# Designing a minibinder for an Aha1-like domain

The target is the Activator of Hsp90 ATPase homologue 1/2-like C-terminal domain-containing protein.

Target sequence: MSDTSIAVTRILDATPDAIFDVLSNPERHHEIDGSGTVVSDDHTDRVQAVGDVFRMNMSTEAMGDYQTDNHVIGFDQNKLIAWKTAPAGEEPPGWQWVWELNATDSSTTEVTLSYDWSAMDPKLAQKLGMPVISHDDLEASLKKLGATAGP

Starting binder sequence: EEERRRRQRIVIQFYLMVFSMNPEKVEEMREDPAAAFEEIKDIFREFFPDVDEEVIEEALRELFERVRAAQ

Here is the predicted structure of the unmutated complex.
């Protein structure tokens, strides 16, 4: 674990295509969010390529409702999907989410979720108190993904 | 003018959300609100200088009200 990233790995009882079907569909992301902040998508389409942007409706107790834009930076069908989160309509500050899928047998997949803020201005990251998503939150997301994508 | 202020509020709300997700920062807001208020304004002055301070202050008052009400 580096100073600017957290990665968690879990073997899920689901195929890569079942898992990727959830991850590439922002409409389903509220089902797998371990942080408790994702409410719903805002009129999204399934992610198909690097450069796609999907908008999400978010909520926290402290801030109430807000929106994010997620800029897809990695897409390899059934193997990898990645995006950077930004204020709606604005540039990403630099943290990113990377999902990597590796089939382990005919019915199970090793999934790694990486939360990486190394591209942020380091002074800004320090002042904002990065990371703001915990290892436990990432573990919860993987567990929910397995439950959502599984048989 | 109105579009510019709307964009400013979106940017401010996003970064206040990030700040407020850190439990230690939320506790600082409760224990010493004046110091937390200035700390957050300093972040915006340094990193987002195009955002009007009056818009930042309005959003901060709302945030501090929510933080206080949550306890």
């Amino acid at each position: 674990m580096s100073d600017t990233s957290i990665a968690v790995t879990r073997i899920l009882d689901a195929t890569p295509d079942a898992i990727f079907d959830v991850l590439s569909n922002p409409e389903r992301h509220h089902e797998i969010d371990g942080s408790g902040t994702v409410v719903s998508d805002d009129h999204t389409d399934r992610v198909q390529a690097v450069g796609d942007v999907f908008r999400m409706n978010m909520s926290t107790e402290a801030m109430g409702d807000y929106q994010t834009d997620n800029h897809v930076i990695g897409f390899d069908q059934n193997k990898l999907i990645a995006w950077k989160t930004a204020p709606a309509g604005e540039e990403p500050p630099g943290w990113q989410w990377v999902w990597e899928l590796n089939a382990t047998d005919s019915s199970t997949t090793e999934v790694t979720l990486s939360y990486d803020w190394s591209a942020m201005d380091p002074k800004l990251a320090q002042k904002l108190g990065m990371p703001v998503i915990s290892h436990d939150d990432l573990e919860a997301s993987l567990k929910k993904l397995g439950a959502t994508a599984g048989p | 003018e109105e579009e510019r202020r709307r964009r400013q509020r979106i940017v401010i709300q996003f970064y206040l959300m990030v700040f407020s997700m850190n439990p230690e920062k939320v506790e600082e807001m409760r224990e010493d609100p004046a110091a937390a208020f200035e700390e957050i304004k300093d972040i915006f002055r340094e990193f987002f200088p195009d955002v009007d301070e009056e818009v930042i202050e309005e959003a901060l008052r709302e945030l501090f009200e929510r933080v206080r009400a949550a306890q």

All structures and outcomes here are computed rather than measured, with effects on binding judged from predicted complexes.

1. What does Glu46→Tyr + Phe48→Tyr do to the starting binder, our first reference? Glu46 forms a salt bridge with target Lys123, and Phe48, in a loop, rests on target Leu124. The design ranks far lower. Tyr46 touches Lys123 without pairing with its charge, and Tyr48 has no stable contact. Either loss could contribute.

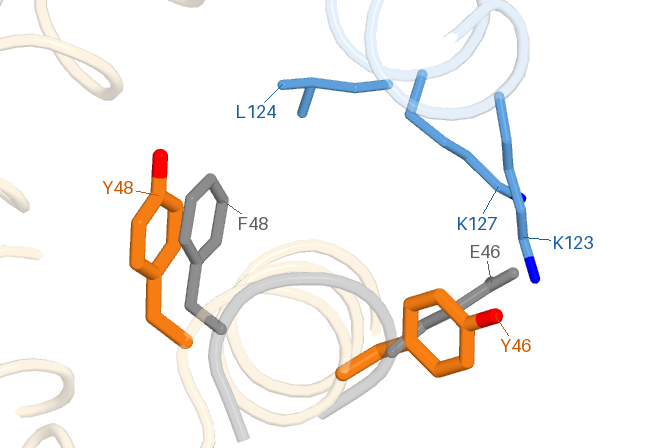
Glu46→Tyr + Phe48→Tyr near target Lys123, Leu124 and Lys127, with old side chains gray, new ones orange and target residues blue. Dashes in these pictures mark polar contacts in a single prediction; the text follows the consensus of the predictions, so the two can differ.

2. How does Val11→Gln fare in the binder's first helix, where valine lies against target Glu90? It ranks lower. Gln11 only grazes target Pro87, and binder Glu46 loses its salt bridge. A compact, nonpolar side chain may sit better here than a flexible amide.

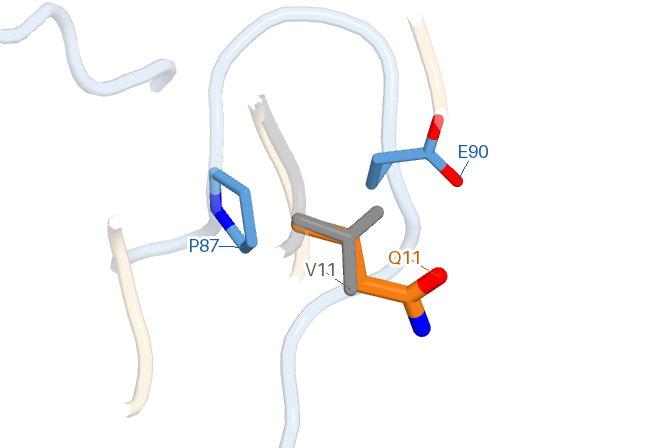
Val11→Gln with target Pro87 and Glu90.

3. What follows from Arg66→Leu in the fourth helix? Arginine lies against target Ala62 and Met63. The ranking is about the same, so the reference stays. Leucine covers both residues too, suggesting that this contact needs no charge.

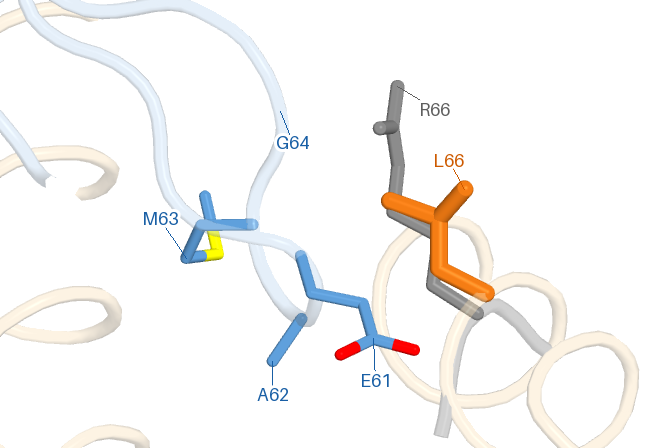
Arg66→Leu beside target Glu61, Ala62, Met63 and Gly64.

4. What is the effect of Val18→Ala? This first-helix valine meets a hydrophobic patch of target Trp95, Leu128 and Val132. The design ranks lower. Alanine reaches only Leu128, probably leaving the patch underfilled.

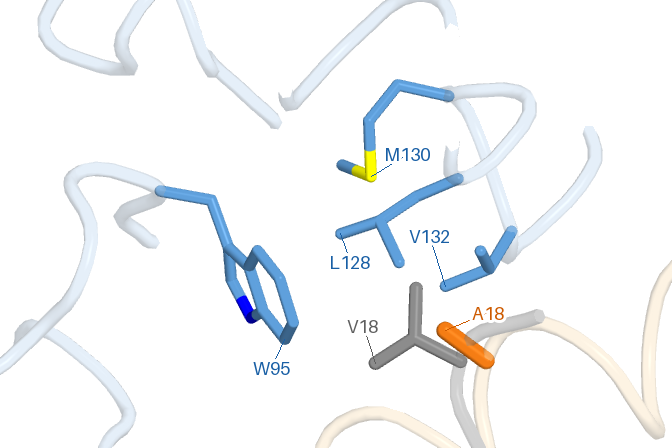
Val18→Ala with target Trp95, Leu128, Met130 and Val132.

5. And Val18→Leu, at the same patch? This one ranks far lower. Leucine keeps all of valine's partners, but binder Arg7 loses its salt bridge to target Glu90, and binder Asn22 its hydrogen bond to the target Gly129 backbone. The extra bulk may displace the helix.

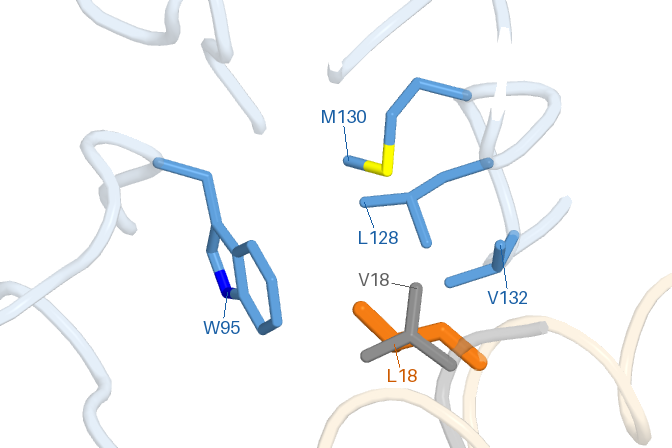
Val18→Leu with target Trp95, Leu128, Met130 and Val132.

6. Where does Arg7→Tyr + Leu63→Ala place the design? Arg7, in the first helix, pairs with target Glu90, while Leu63, in the fourth, covers target Ala62 and Met63. The result ranks lower. Tyr7 merely brushes Glu90, and Ala63 retains only Met63. The cost could come from the lost charge pair, the reduced hydrophobic cover or both.

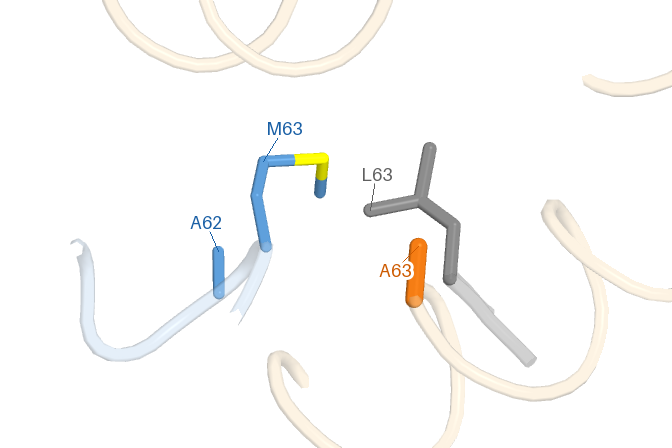
Leu63→Ala beside target Ala62 and Met63.

7. How does the fourth helix respond to Arg66→Lys + Ala70→Gly? Arg66 contacts target Ala62 and Met63, and Ala70 contacts target Glu61. The ranking hardly moves. Lysine only skims the target and glycine has no lasting contact, so this end of the helix seems to contribute little.

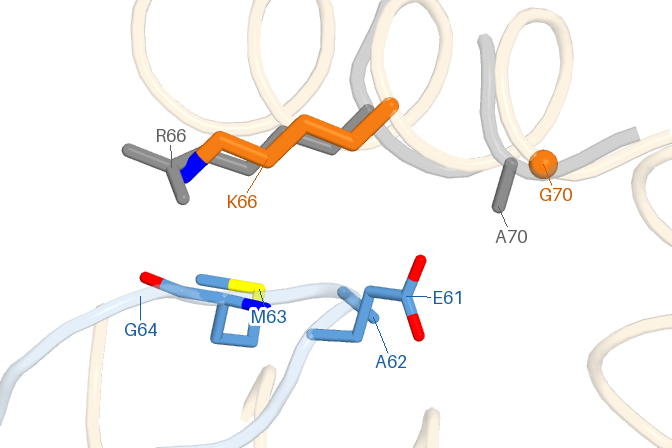
Arg66→Lys + Ala70→Gly near target Glu61, Ala62, Met63 and Gly64.

8. What comes of Met17→Ala, where the first helix meets target Met63 and Tyr66? The design ranks higher and becomes the reference. Alanine keeps both partners, although binder Asn22 loses its hydrogen bond. The contacts do not explain the gain, but a small side chain may let the helix settle more comfortably, and alanine favors helices.

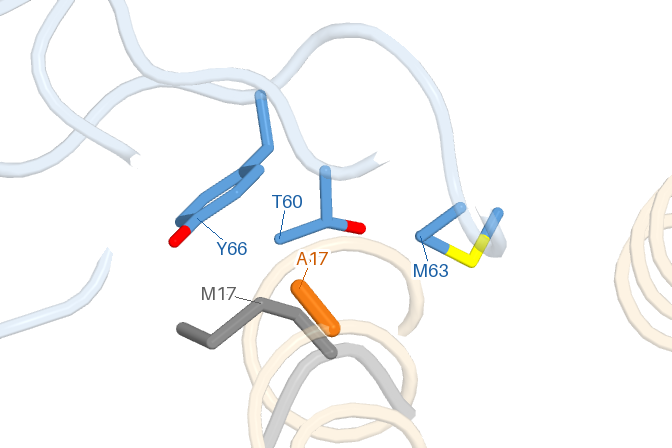
Met17→Ala with target Thr60, Met63 and Tyr66.

9. What happens with Tyr15→Trp + Glu46→Pro? Tyr15, in the first helix, contacts target Pro87, Pro93 and Leu128, and Glu46, in the third, pairs with target Lys123. This design ranks far lower. Trp15 trades Pro87 for target Trp95, Met120 and Leu124, while binder Phe14 loses target Thr85 and Pro93. Pro46 makes no stable contact. The larger ring may crowd its neighbor, or proline may distort its helix.

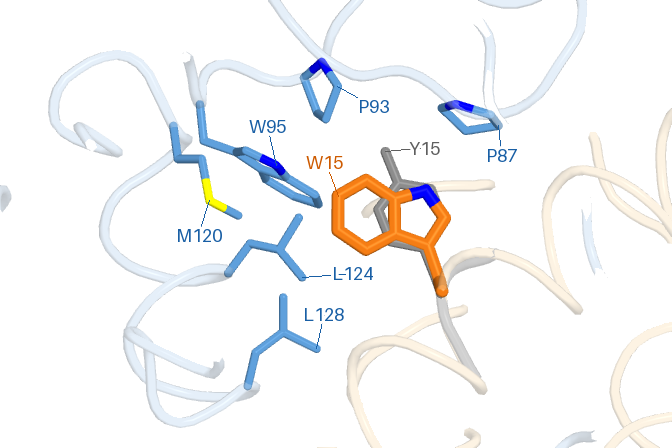
Tyr15→Trp among target Pro87, Pro93, Trp95, Met120, Leu124 and Leu128.

10. How does Ile10→Pro + Arg66→Lys compare with the reference? Ile10, in the first helix, rests on target Pro87 and Ala88, and Arg66 on target Ala62 and Met63. The two designs rank about level. Pro10 leaves the interface and Lys66 keeps only Ala62. New hydrogen bonds from binder Gln13 to the target backbone may compensate, or the lost contacts may matter little.

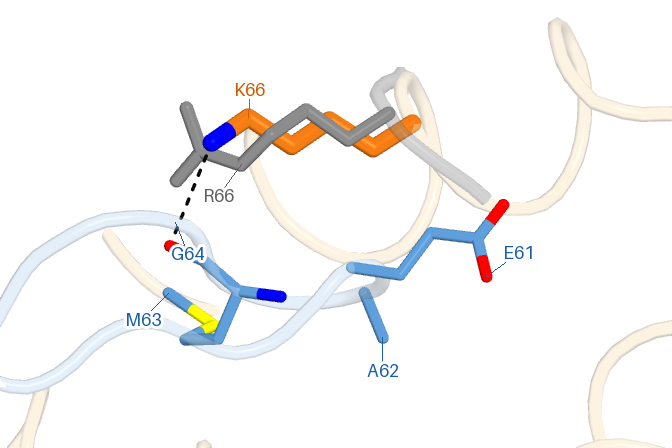
Arg66→Lys beside target Glu61, Ala62, Met63 and Gly64.

11. What about Glu46→Lys + Phe48→Tyr, replacing the partners of target Lys123 and Leu124? The ranking is essentially unchanged. Lys46 forms a salt bridge with target Asp121, while Tyr48 grazes target Pro87, Glu90 and Glu91. Tyr48 is therefore tolerable in this setting. Comparison with design 1 suggests that position 46 suits either charge, though the reference has also changed since then.

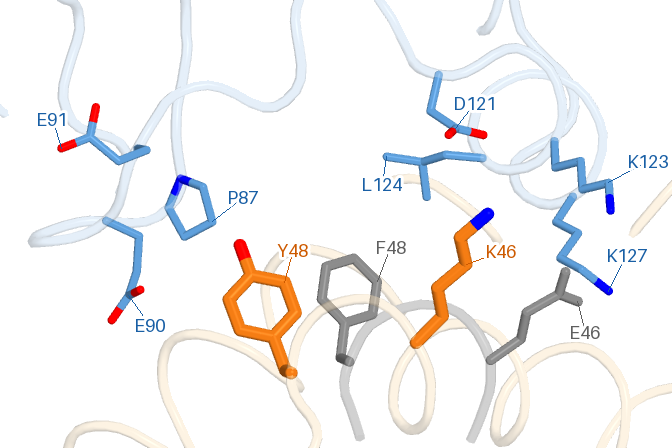
Glu46→Lys + Phe48→Tyr with target Pro87, Glu90, Glu91, Asp121, Lys123, Leu124 and Lys127.

12. What does Phe14→Tyr do? This first-helix ring sits among target Tyr66, Thr68, Thr85, Ala86, Pro87, Pro93 and Trp95. With the added hydroxyl, the design ranks far lower. Tyrosine loses Thr85 and Pro93. The pocket probably lacks the room or the hydrogen-bonding partner that a buried hydroxyl needs.

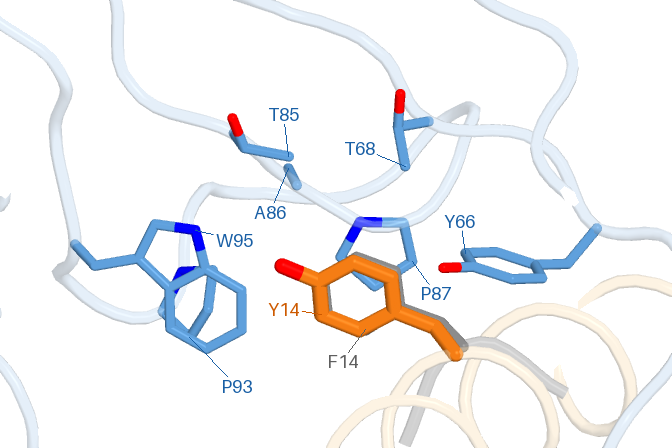
Phe14→Tyr among target Tyr66, Thr68, Thr85, Ala86, Pro87, Pro93 and Trp95.

13. Where does Ile10→Glu + Met21→Arg land? In the first helix, Ile10 touches target Pro87 and Ala88, and Met21 touches target Val132. The design ranks alongside the reference. Glu10 hydrogen-bonds to the target Gln67 backbone. Arg21 stays against Val132, bonds to its backbone and pairs with target Asp137. These polar contacts may only repay the cost of shedding water.

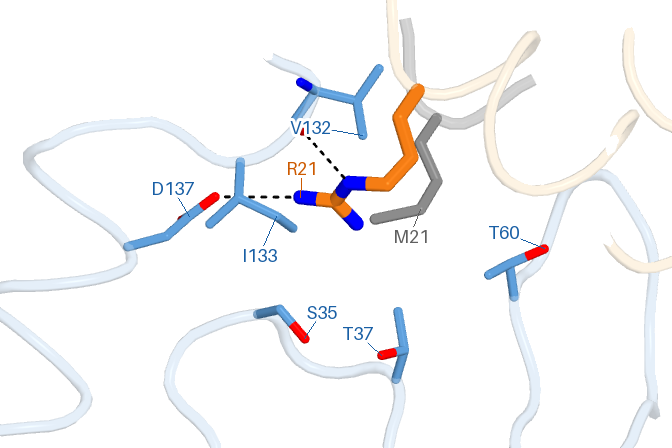
Met21→Arg with target Ser35, Thr37, Thr60, Val132, Ile133 and Asp137.

14. How does Ile10→Leu alone fare beside isoleucine's partners, target Pro87 and Ala88? It makes no appreciable difference to the ranking. Leucine holds no stable contact, which suggests that the interface depends little on this position.

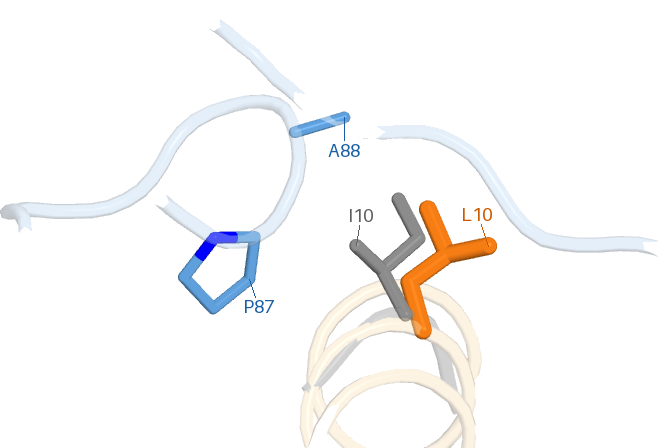
Ile10→Leu near target Pro87 and Ala88.

15. What results from Gln13→Arg + Glu31→Arg? Gln13, in the first helix, lies against target Met63, while Glu31, in the second, has no regular target contact. The design ranks higher, and both substitutions pass into the reference. Arg13 stays on Met63 and hydrogen-bonds to the backbones of target Met63 and Asp65, while Arg31 remains off the interface. Arginine suits backbone carbonyls, but Gln13 bonds to the same residues in designs 10 and 13 without a gain, and neither substitution is tested alone.

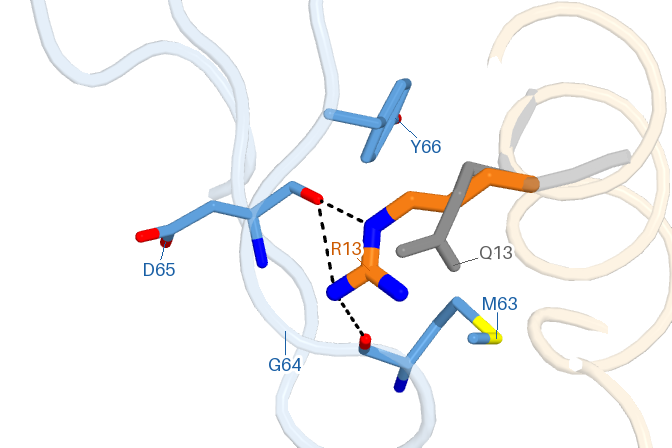
Gln13→Arg with target Met63, Gly64, Asp65 and Tyr66.

16. What is the effect of Ala17→Leu + Phe19→Asp in the first helix? Ala17 contacts target Met63 and Tyr66, and Phe19 now rests on target Leu128. The pair ranks far lower. Leu17 adds target Thr60 to its partners, while Asp19 only brushes target Lys127 and Leu128. Renewed bulk at 17 or a charge beside the hydrophobic Leu128 could be responsible.

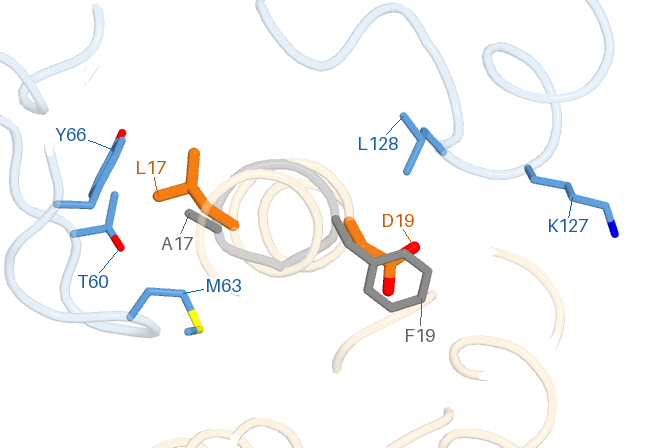
Ala17→Leu + Phe19→Asp with target Thr60, Met63, Tyr66, Lys127 and Leu128.

17. How does Glu3→Ala + Phe19→Tyr compare? Glu3, near the binder's N-terminus, has no stable target contact, and Phe19 touches target Leu128. The ranking stays about where it is. Ala3 remains off the interface and Tyr19 keeps Leu128, so this site apparently has room for a hydroxyl.

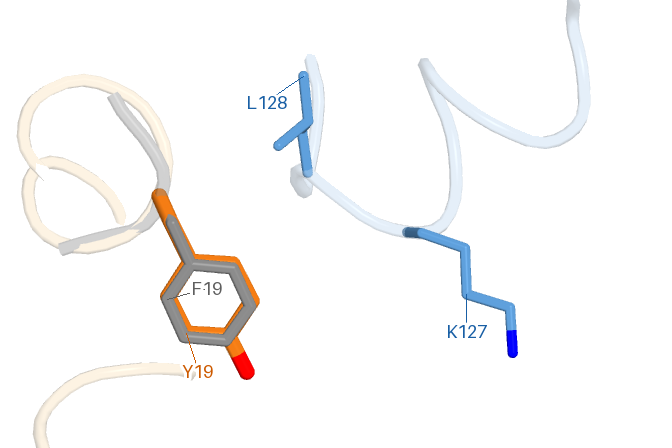
Phe19→Tyr beside target Lys127 and Leu128.

The best design overall is design 15, carrying Gln13→Arg + Met17→Ala + Glu31→Arg. It ranks far higher than the starting binder, and its interface is predicted with confidence.

Final binder sequence: EEERRRRQRIVIRFYLAVFSMNPEKVEEMRRDPAAAFEEIKDIFREFFPDVDEEVIEEALRELFERVRAAQ

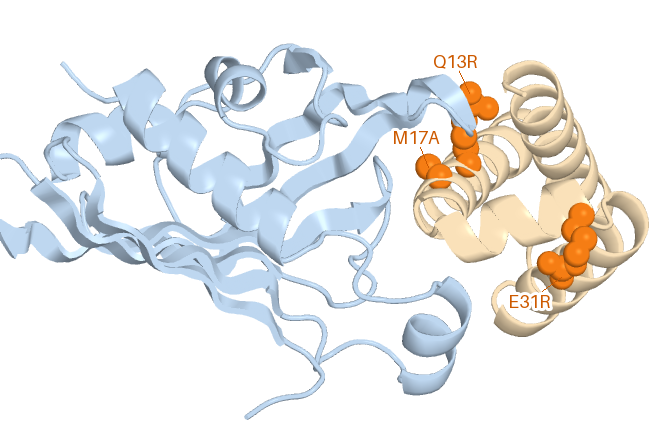
The final complex, with the target pale blue, the binder pale orange and side chains that differ from the start as orange spheres.

What does this target want from a binder? The predictions favor a closely fitted, largely nonpolar face on the binder's first helix. They favor phenylalanine at 14 in the pocket by target Pro87 and Trp95, valine at 18 against target Trp95, Leu128 and Val132, and valine at 11 beside target Glu90. Small alanine suits 17, opposite target Met63 and Tyr66. Arg13 along the target backbone is favored in combination with Arg31.

Binder Tyr15 and an aromatic ring at 19 cover target Leu128. Binder Ile43 and Phe47 meet the target helix around Lys127, and binder Leu63 covers target Ala62 and Met63, though none of these is tested alone. Binder positions 10 and 66 accept varied side chains, and 46 appears to accept either charge.

The predictions argue against a hydroxyl at 14, alanine or leucine at 18, and glutamine at 11. With less certainty, because they come in pairs, they disfavor Tyr46 with Tyr48, Tyr7 with Ala63, Trp15 with Pro46, and Leu17 with Asp19.